# Tuning a nanobody against a DUF2141 protein

The target, a DUF2141 domain-containing protein from Alteromonadales: MNKLQGLMFASMTLMATAAVADEGHELTVVVTGVSSAEGNIRAVLCQEDEQFPNVCEIRQVVPAAEGTVKIVFPDIPAGEYAFAAFHDANDDQRLNFSQNGMPAEGLIFSQDAMGRMGPPNFQDSAFELTDDQRILAAARYFE

The starting nanobody: QVQLQESGGGLVQAGGSLRLSCAASGNTSGTGYMGWYRQAPGKEREFVAAIFGELGEGYADSVKGRFTISRDNAKNTVYLQMNSLKPEDTAVYYCASGFGRYWGQGTQVTVSS

Predicted starting complex, target first:
Amino acid sequence: MNKLQGLMFASMTLMATAAVADEGHELTVVVTGVSSAEGNIRAVLCQEDEQFPNVCEIRQVVPAAEGTVKIVFPDIPAGEYAFAAFHDANDDQRLNFSQNGMPAEGLIFSQDAMGRMGPPNFQDSAFELTDDQRILAAARYFE
Amino acid sequence: QVQLQESGGGLVQAGGSLRLSCAASGNTSGTGYMGWYRQAPGKEREFVAAIFGELGEGYADSVKGRFTISRDNAKNTVYLQMNSLKPEDTAVYYCASGFGRYWGQGTQVTVSS
Repeated sequence: MNKLQGLMFASMTLMATAAVADEGHELTVVVTGVSSAEGNIRAVLCQEDEQFPNVCEIRQVVPAAEGTVKIVFPDIPAGEYAFAAFHDANDDQRLNFSQNGMPAEGLIFSQDAMGRMGPPNFQDSAFELTDDQRILAAARYFE
Repeated sequence: QVQLQESGGGLVQAGGSLRLSCAASGNTSGTGYMGWYRQAPGKEREFVAAIFGELGEGYADSVKGRFTISRDNAKNTVYLQMNSLKPEDTAVYYCASGFGRYWGQGTQVTVSS
């Protein structure tokens, strides 16, 4: 004997519109000082929890050009990143060493972090991506 | 300043093996590049092997296939495994970092025939 008289369920459909996560941003890395058009520039864009600069998910390979090379990373979520690349002039996909013990190929790091003393760590190279962005990075060759 | 300390040198018969160690301490900025060089009496110091972070490693032609460089990042230590040693490998072996800016004191390797 239960009659009507409804319980008004306020079904709160919580409209959690998941905020449409911002799509990703376009990062353009302008590599300067490339010594020749031979081979390719092989690049990575790494997050802090990856193994900078060797094991990173985001990668690009572009043909080398003498002087300036643009490397575009589309659709990158906002966050902190480090960029590294090398000028693989002989196209063997490896960093080579000369017989004097120095790297034989040009090296590129964001923040121009390659110092006189060796490769940078992630923190030395890190920059924040918050919108579409251009950064400069100079190629360094060892004699 | 970084300090580099070599160890593991000694006297060994031709055909034998040695493992050198180079421990880095102090300011270890720049130890991402570490290399081994050697100098025999009356000769110029020459490159032996180098490692550049996780990007790769390289060897002088005279030791390729016999020597192996490796690294333990947790210990800031680089190793040189030397196999099939020859009398011409006799030298003081130096560890270097910072693209040759910093050097250890050297460790003597003597290979007897």

The site combined hydrophobic strand residues of the target, including Val44, Phe86 and Leu107, with loops around Pro53, Leu95 to Pro103, and Met114 to Asn121. At the start, the nanobody's Phe52 and Leu55 in CDR2 lay against target Leu95, its Phe99 in CDR3 sat among methionines, and its framework met target Gln99 to Gly101. Numbering is sequential along each chain and follows no antibody scheme. All structures and binding changes were computed, and none was checked by experiment.

1. Y33R/E57I left predicted affinity about the same. In CDR1, Arg33 kept the tyrosine's hydrogen bond to the backbone of target Gly101, but traded target Phe97 for Met102 and Met117 as the pose shifted. Position 57 in CDR2 only grazed the target as either residue. The starting design remained the parent sequence.

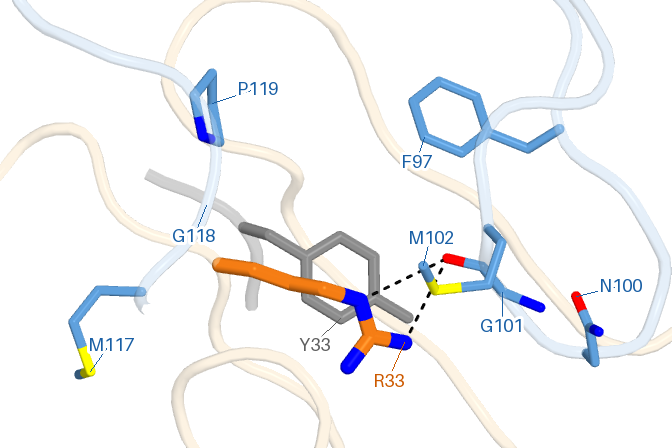
Y33R near target Phe97, Gly101, Met102 and Met117, with the old side chain gray, the new one orange and target residues blue. Each close-up shows one of several predicted models, with close polar atoms joined by dashes; the description keeps to bonds found in a majority of the models.

2. F99L was computed to be neutral and was not kept. The CDR3 phenylalanine had touched target Met102, Pro103, Met114, Met117, Gly118 and Phe142, of which the smaller leucine retained Gly118 and Phe142. A new contact between framework Phe47 and target Phe97 may have offset the loss.

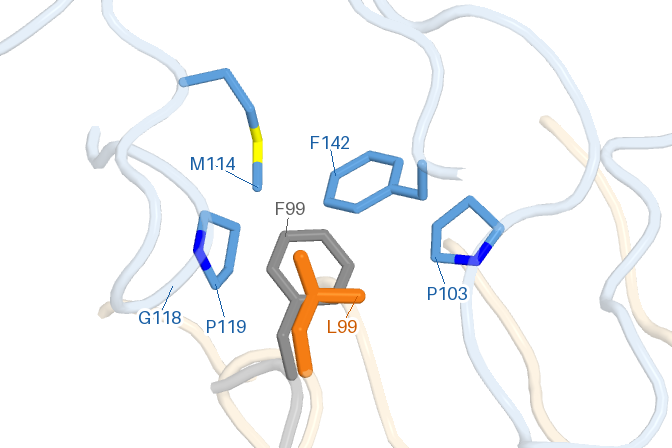
F99L beside target Pro103, Met114, Gly118 and Phe142, with the old binder laid onto the new pose.

3. L55F gave a better predicted binder. Leucine had rested on target Pro53 and Leu95, whereas the ring reached Val44, Ala84, Ala85, Phe86 and Leu107, stayed against Leu95 and came with a backbone hydrogen bond to it. The larger, flat side chain probably filled a hydrophobic pocket over the strands that leucine could not. This mutant became the parent sequence.

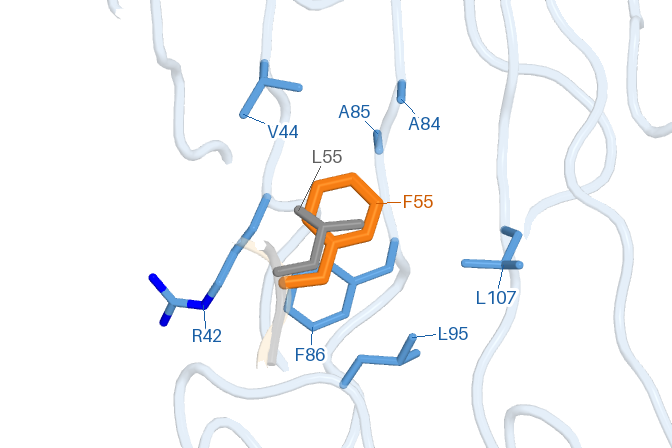
L55F among target Val44, Ala84, Phe86, Leu95 and Leu107, with the old binder laid onto the new pose.

4. With T31I, predicted affinity held steady. This CDR1 position went from brushing target Asn54 to hydrogen bonding with it through the binder's backbone, but the added hydrophobic bulk found no evident partner. The parent sequence kept Thr31.

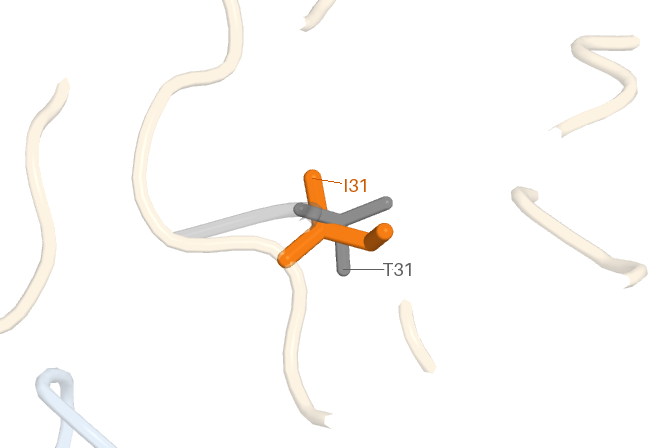
T31I, with no target residue close enough to be drawn.

5. The modelled interface deteriorated with E54G/F55L, which was discarded. Glycine gave up Glu54's salt bridge to target Arg59 and its packing against Asn54 and Val55, while the binder's Leu55 withdrew from the pocket and held only target Leu95. Undoing the earlier gain at position 55 probably contributed, though the cost of the glycine was not isolated.

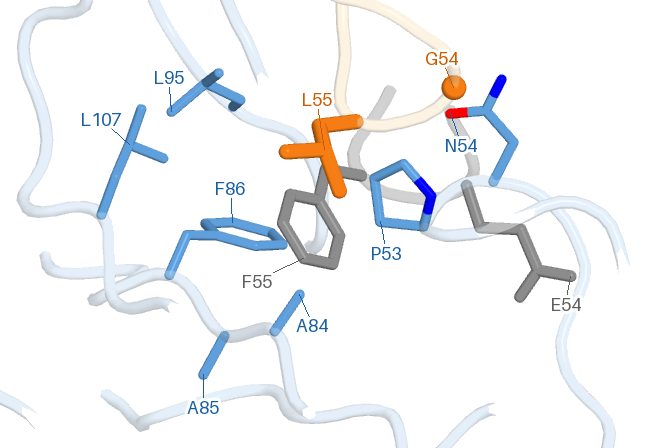
E54G/F55L with target Pro53, Asn54, Phe86, Leu95 and Leu107.

6. E57Y made no appreciable difference to predicted binding. The glutamate's salt bridge with target Arg94 gave way to a backbone hydrogen bond to the same residue, suggesting that the charge pair was dispensable. Glu57 stayed.

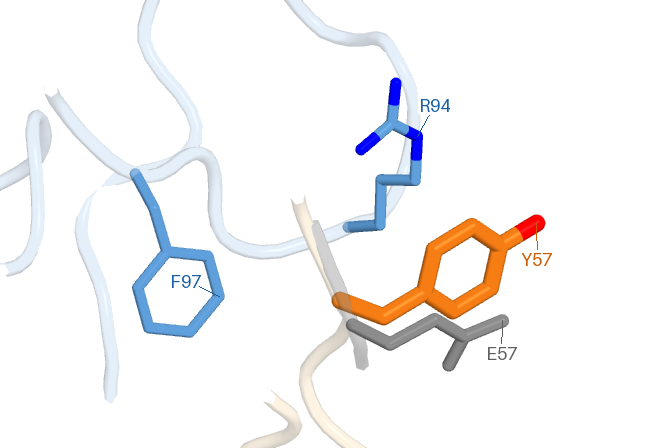
E57Y beside target Arg94 and Phe97.

7. Predicted affinity fell with F55I. Isoleucine still touched target Leu95, but lost the backbone hydrogen bond there and the contacts with the strands. Hydrophobicity alone was apparently insufficient: like leucine, this branched side chain lacks the ring's reach. Phe55 was retained.

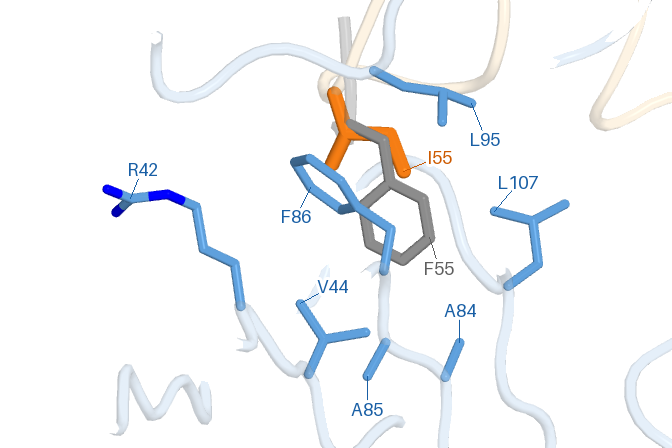
F55I among target Val44, Ala84, Phe86, Leu95 and Leu107.

8. E54Q was computed to be favorable and entered the parent sequence. The neutral amide replaced the salt bridge to target Arg59 with a hydrogen bond, and the residue still engaged target Pro53 and Asn54, although it let go of Val55 and Cys56. The contacts do not readily explain the gain. One possibility is that glutamine costs less than a charged glutamate to pull out of water.

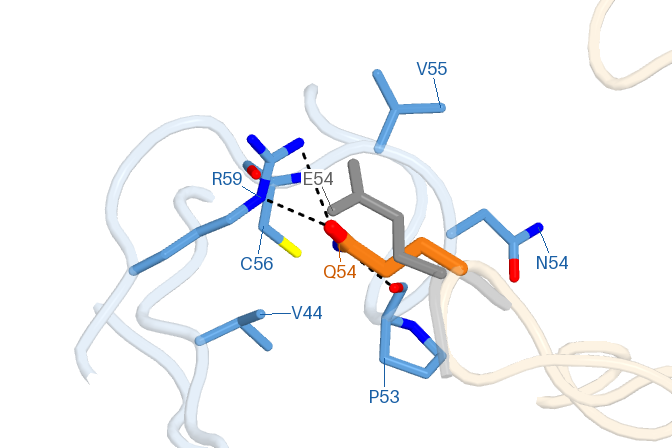
E54Q with target Pro53, Asn54, Val55, Cys56 and Arg59.

9. G30L was neither a better nor a poorer predicted binder, and it was set aside. Glycine had skimmed target Pro120 and Asn121, and leucine only skimmed Asn121, so a larger side chain at this CDR1 position seemed to have little to hold.

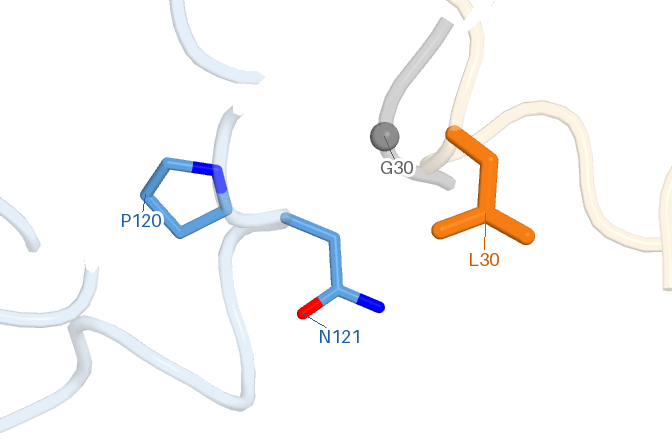
G30L near target Pro120 and Asn121.

10. F55L/F99M produced a poorer predicted binder and was dropped. Leu55 touched target Pro53, Leu95 and Leu107 but missed Val44 and Ala84 to Phe86. As the pose shifted, Met99 left target Pro103, Leu107, Met114 and Pro119 for Arg116 to Gly118. Losing the ring at position 55 was a likely cause, given the earlier mutants, but this pair did not separate the effects.

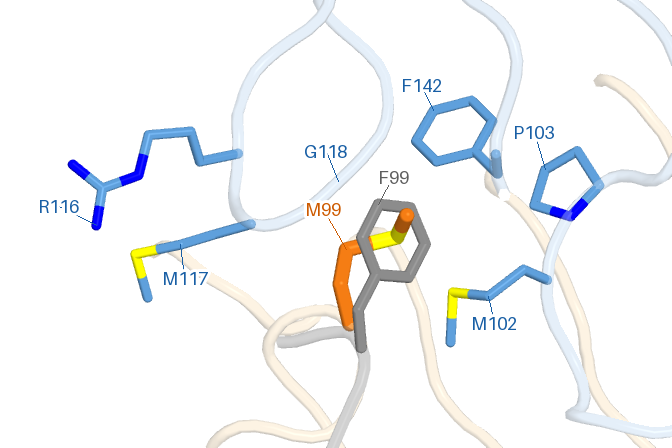
F99M near target Met102, Arg116, Met117 and Phe142, with the old binder laid onto the new pose.

11. With F55L/F99L, predicted affinity fell sharply. Leu55 reached only target Pro53 and Leu95, and Leu99 moved toward target Arg116 to Gly118. In the shifted pose, the binder's Gln54 also lost its hydrogen bonds to target Pro53 and Arg59. This mutant differed from the previous one only at position 99, so leucine seemed less suitable there than methionine in this background, despite its earlier neutrality. The parent sequence stood.

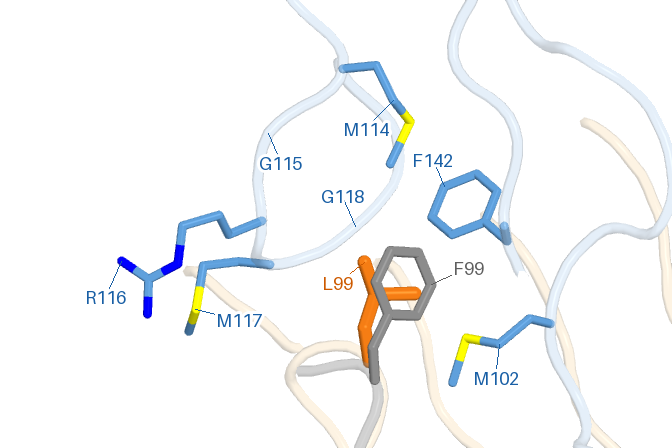
F99L near target Met102, Arg116, Met117 and Phe142, with the old binder laid onto the new pose.

12. S29N/G32A improved the modelled interface. Ser29 had hydrogen bonded to target Asn121; the longer asparagine lay against that residue, bonded to its backbone and also reached target Asp124. Alanine set a methyl group against target Pro53 and Pro119, where glycine had offered little. Nearby, the binder's Phe52 gained target Phe109, and its Phe55 regained target Leu107. Either CDR1 substitution could have supplied the benefit, and both were carried forward.

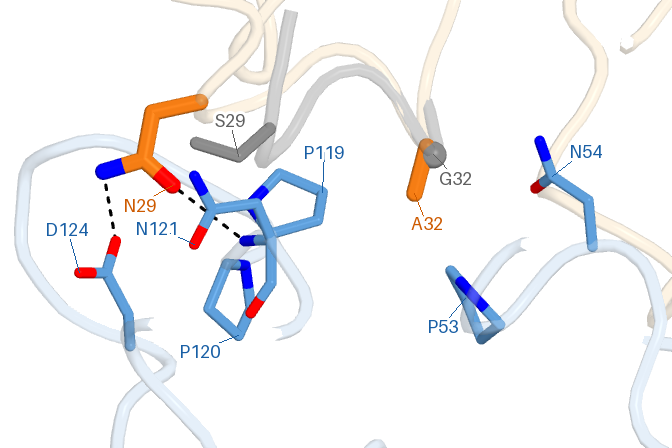
S29N/G32A with target Pro53, Pro119, Asn121 and Asp124, with the old binder laid onto the new pose.

13. G56E was computed to be strongly unfavorable. Where glycine had made only glancing contact, glutamate pressed against target Leu95 and hydrogen bonded to its backbone. However, neighboring Phe55 lost target Val44 and Leu107, and Gln54 lost its bond to target Pro53. Glycine's small size or backbone freedom may have let CDR2 seat those residues, and it was kept.

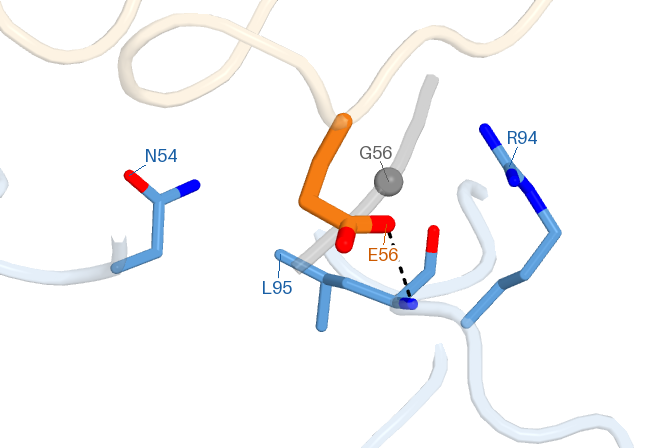
G56E beside target Asn54, Arg94 and Leu95.

14. F99M on its own left the modelled interface about as good as before. Methionine, flexible and hydrophobic, preserved the contacts with target Met102, Pro103, Met114, Pro119 and Phe142, suggesting that this patch did not require an aromatic ring. The parent sequence kept Phe99.

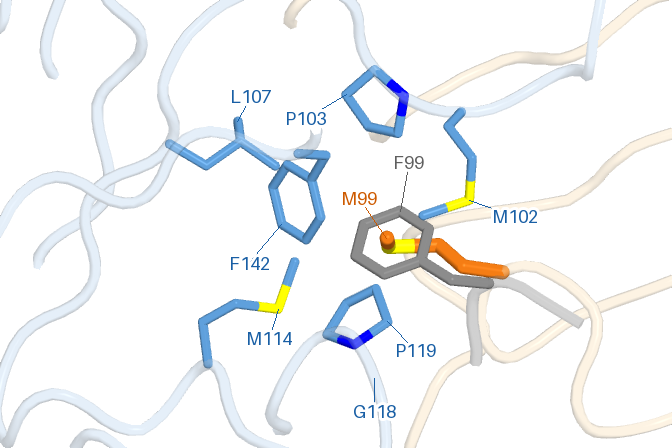
F99M among target Met102, Pro103, Met114, Pro119 and Phe142.

15. F52Y lowered predicted affinity and was not adopted. Tyrosine held target Leu95 and Pro119 and picked up Pro53, but lost Phe97, Leu107 and Phe109. The binder's Ala32 and Tyr33 also came away from target Pro119. The added hydroxyl was probably hard to accommodate in such nonpolar surroundings.

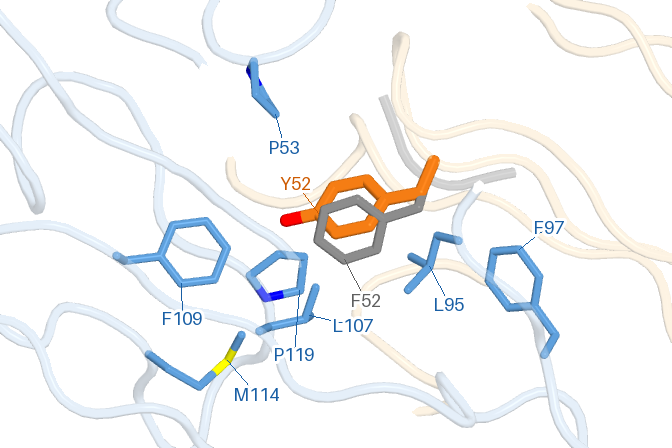
F52Y among target Pro53, Leu95, Phe97, Leu107, Phe109 and Pro119.

16. Predicted affinity was essentially unchanged by N29R/G98M. Arg29 formed a salt bridge with target Asp124 in place of the asparagine's contacts with Asn121 and Asp124, while the binder's Glu57 lost its salt bridge to target Arg94. In CDR3, Met98 stayed as marginal to target Met117 through Pro119 as glycine had been. Neither substitution was kept.

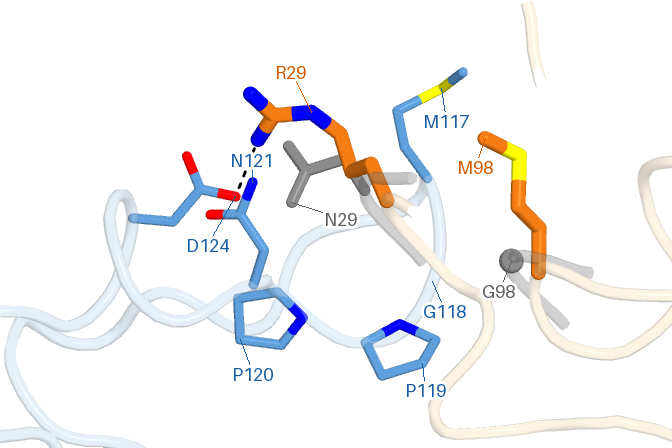
N29R/G98M near target Met117, Pro119, Asn121 and Asp124.

The best design was mutant 12, carrying S29N/G32A/E54Q/L55F. It was a far better predicted binder than the start, with a confidently modelled interface.

Its sequence: QVQLQESGGGLVQAGGSLRLSCAASGNTNGTAYMGWYRQAPGKEREFVAAIFGQFGEGYADSVKGRFTISRDNAKNTVYLQMNSLKPEDTAVYYCASGFGRYWGQGTQVTVSS

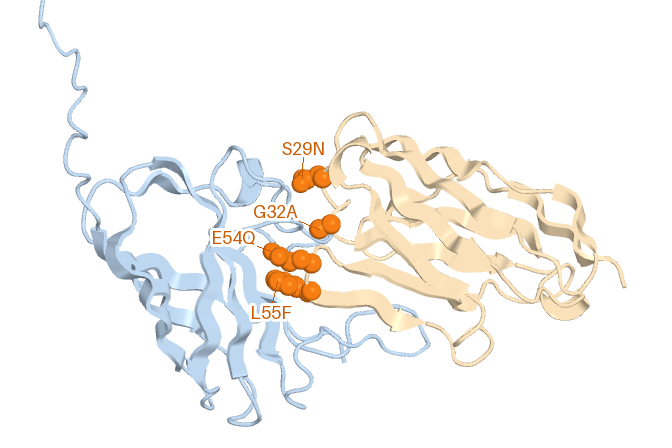
The whole final complex, with the target pale blue, the binder pale orange and side chains that differ from the start as orange spheres.

Against this target, the predictions favor a hydrophobic anchor in CDR2. Phenylalanine at binder position 55 reached the pocket lined by target Val44, Ala84 to Phe86, Leu95 and Leu107, and phenylalanine at 52 covered the adjoining nonpolar surface. Beside them, the models preferred glutamine at 54 and glycine at 56. In CDR1 they favored Asn29 and Ala32 as a pair, offering hydrogen bonds to target Asn121 and Asp124 and a small nonpolar group to target Pro53 and Pro119.

Binder position 99 covered the methionine-rich patch about equally well with phenylalanine or methionine when Phe55 was present. Framework contacts with target Gln99 to Gly101 persisted but were never varied, and extra bulk at binder positions 30, 31 and 57 brought no predicted gain. The predictions argue against leucine or isoleucine at 55, especially leucine at both 55 and 99, and against a hydroxyl on the ring at 52 or glutamate in place of Gly56.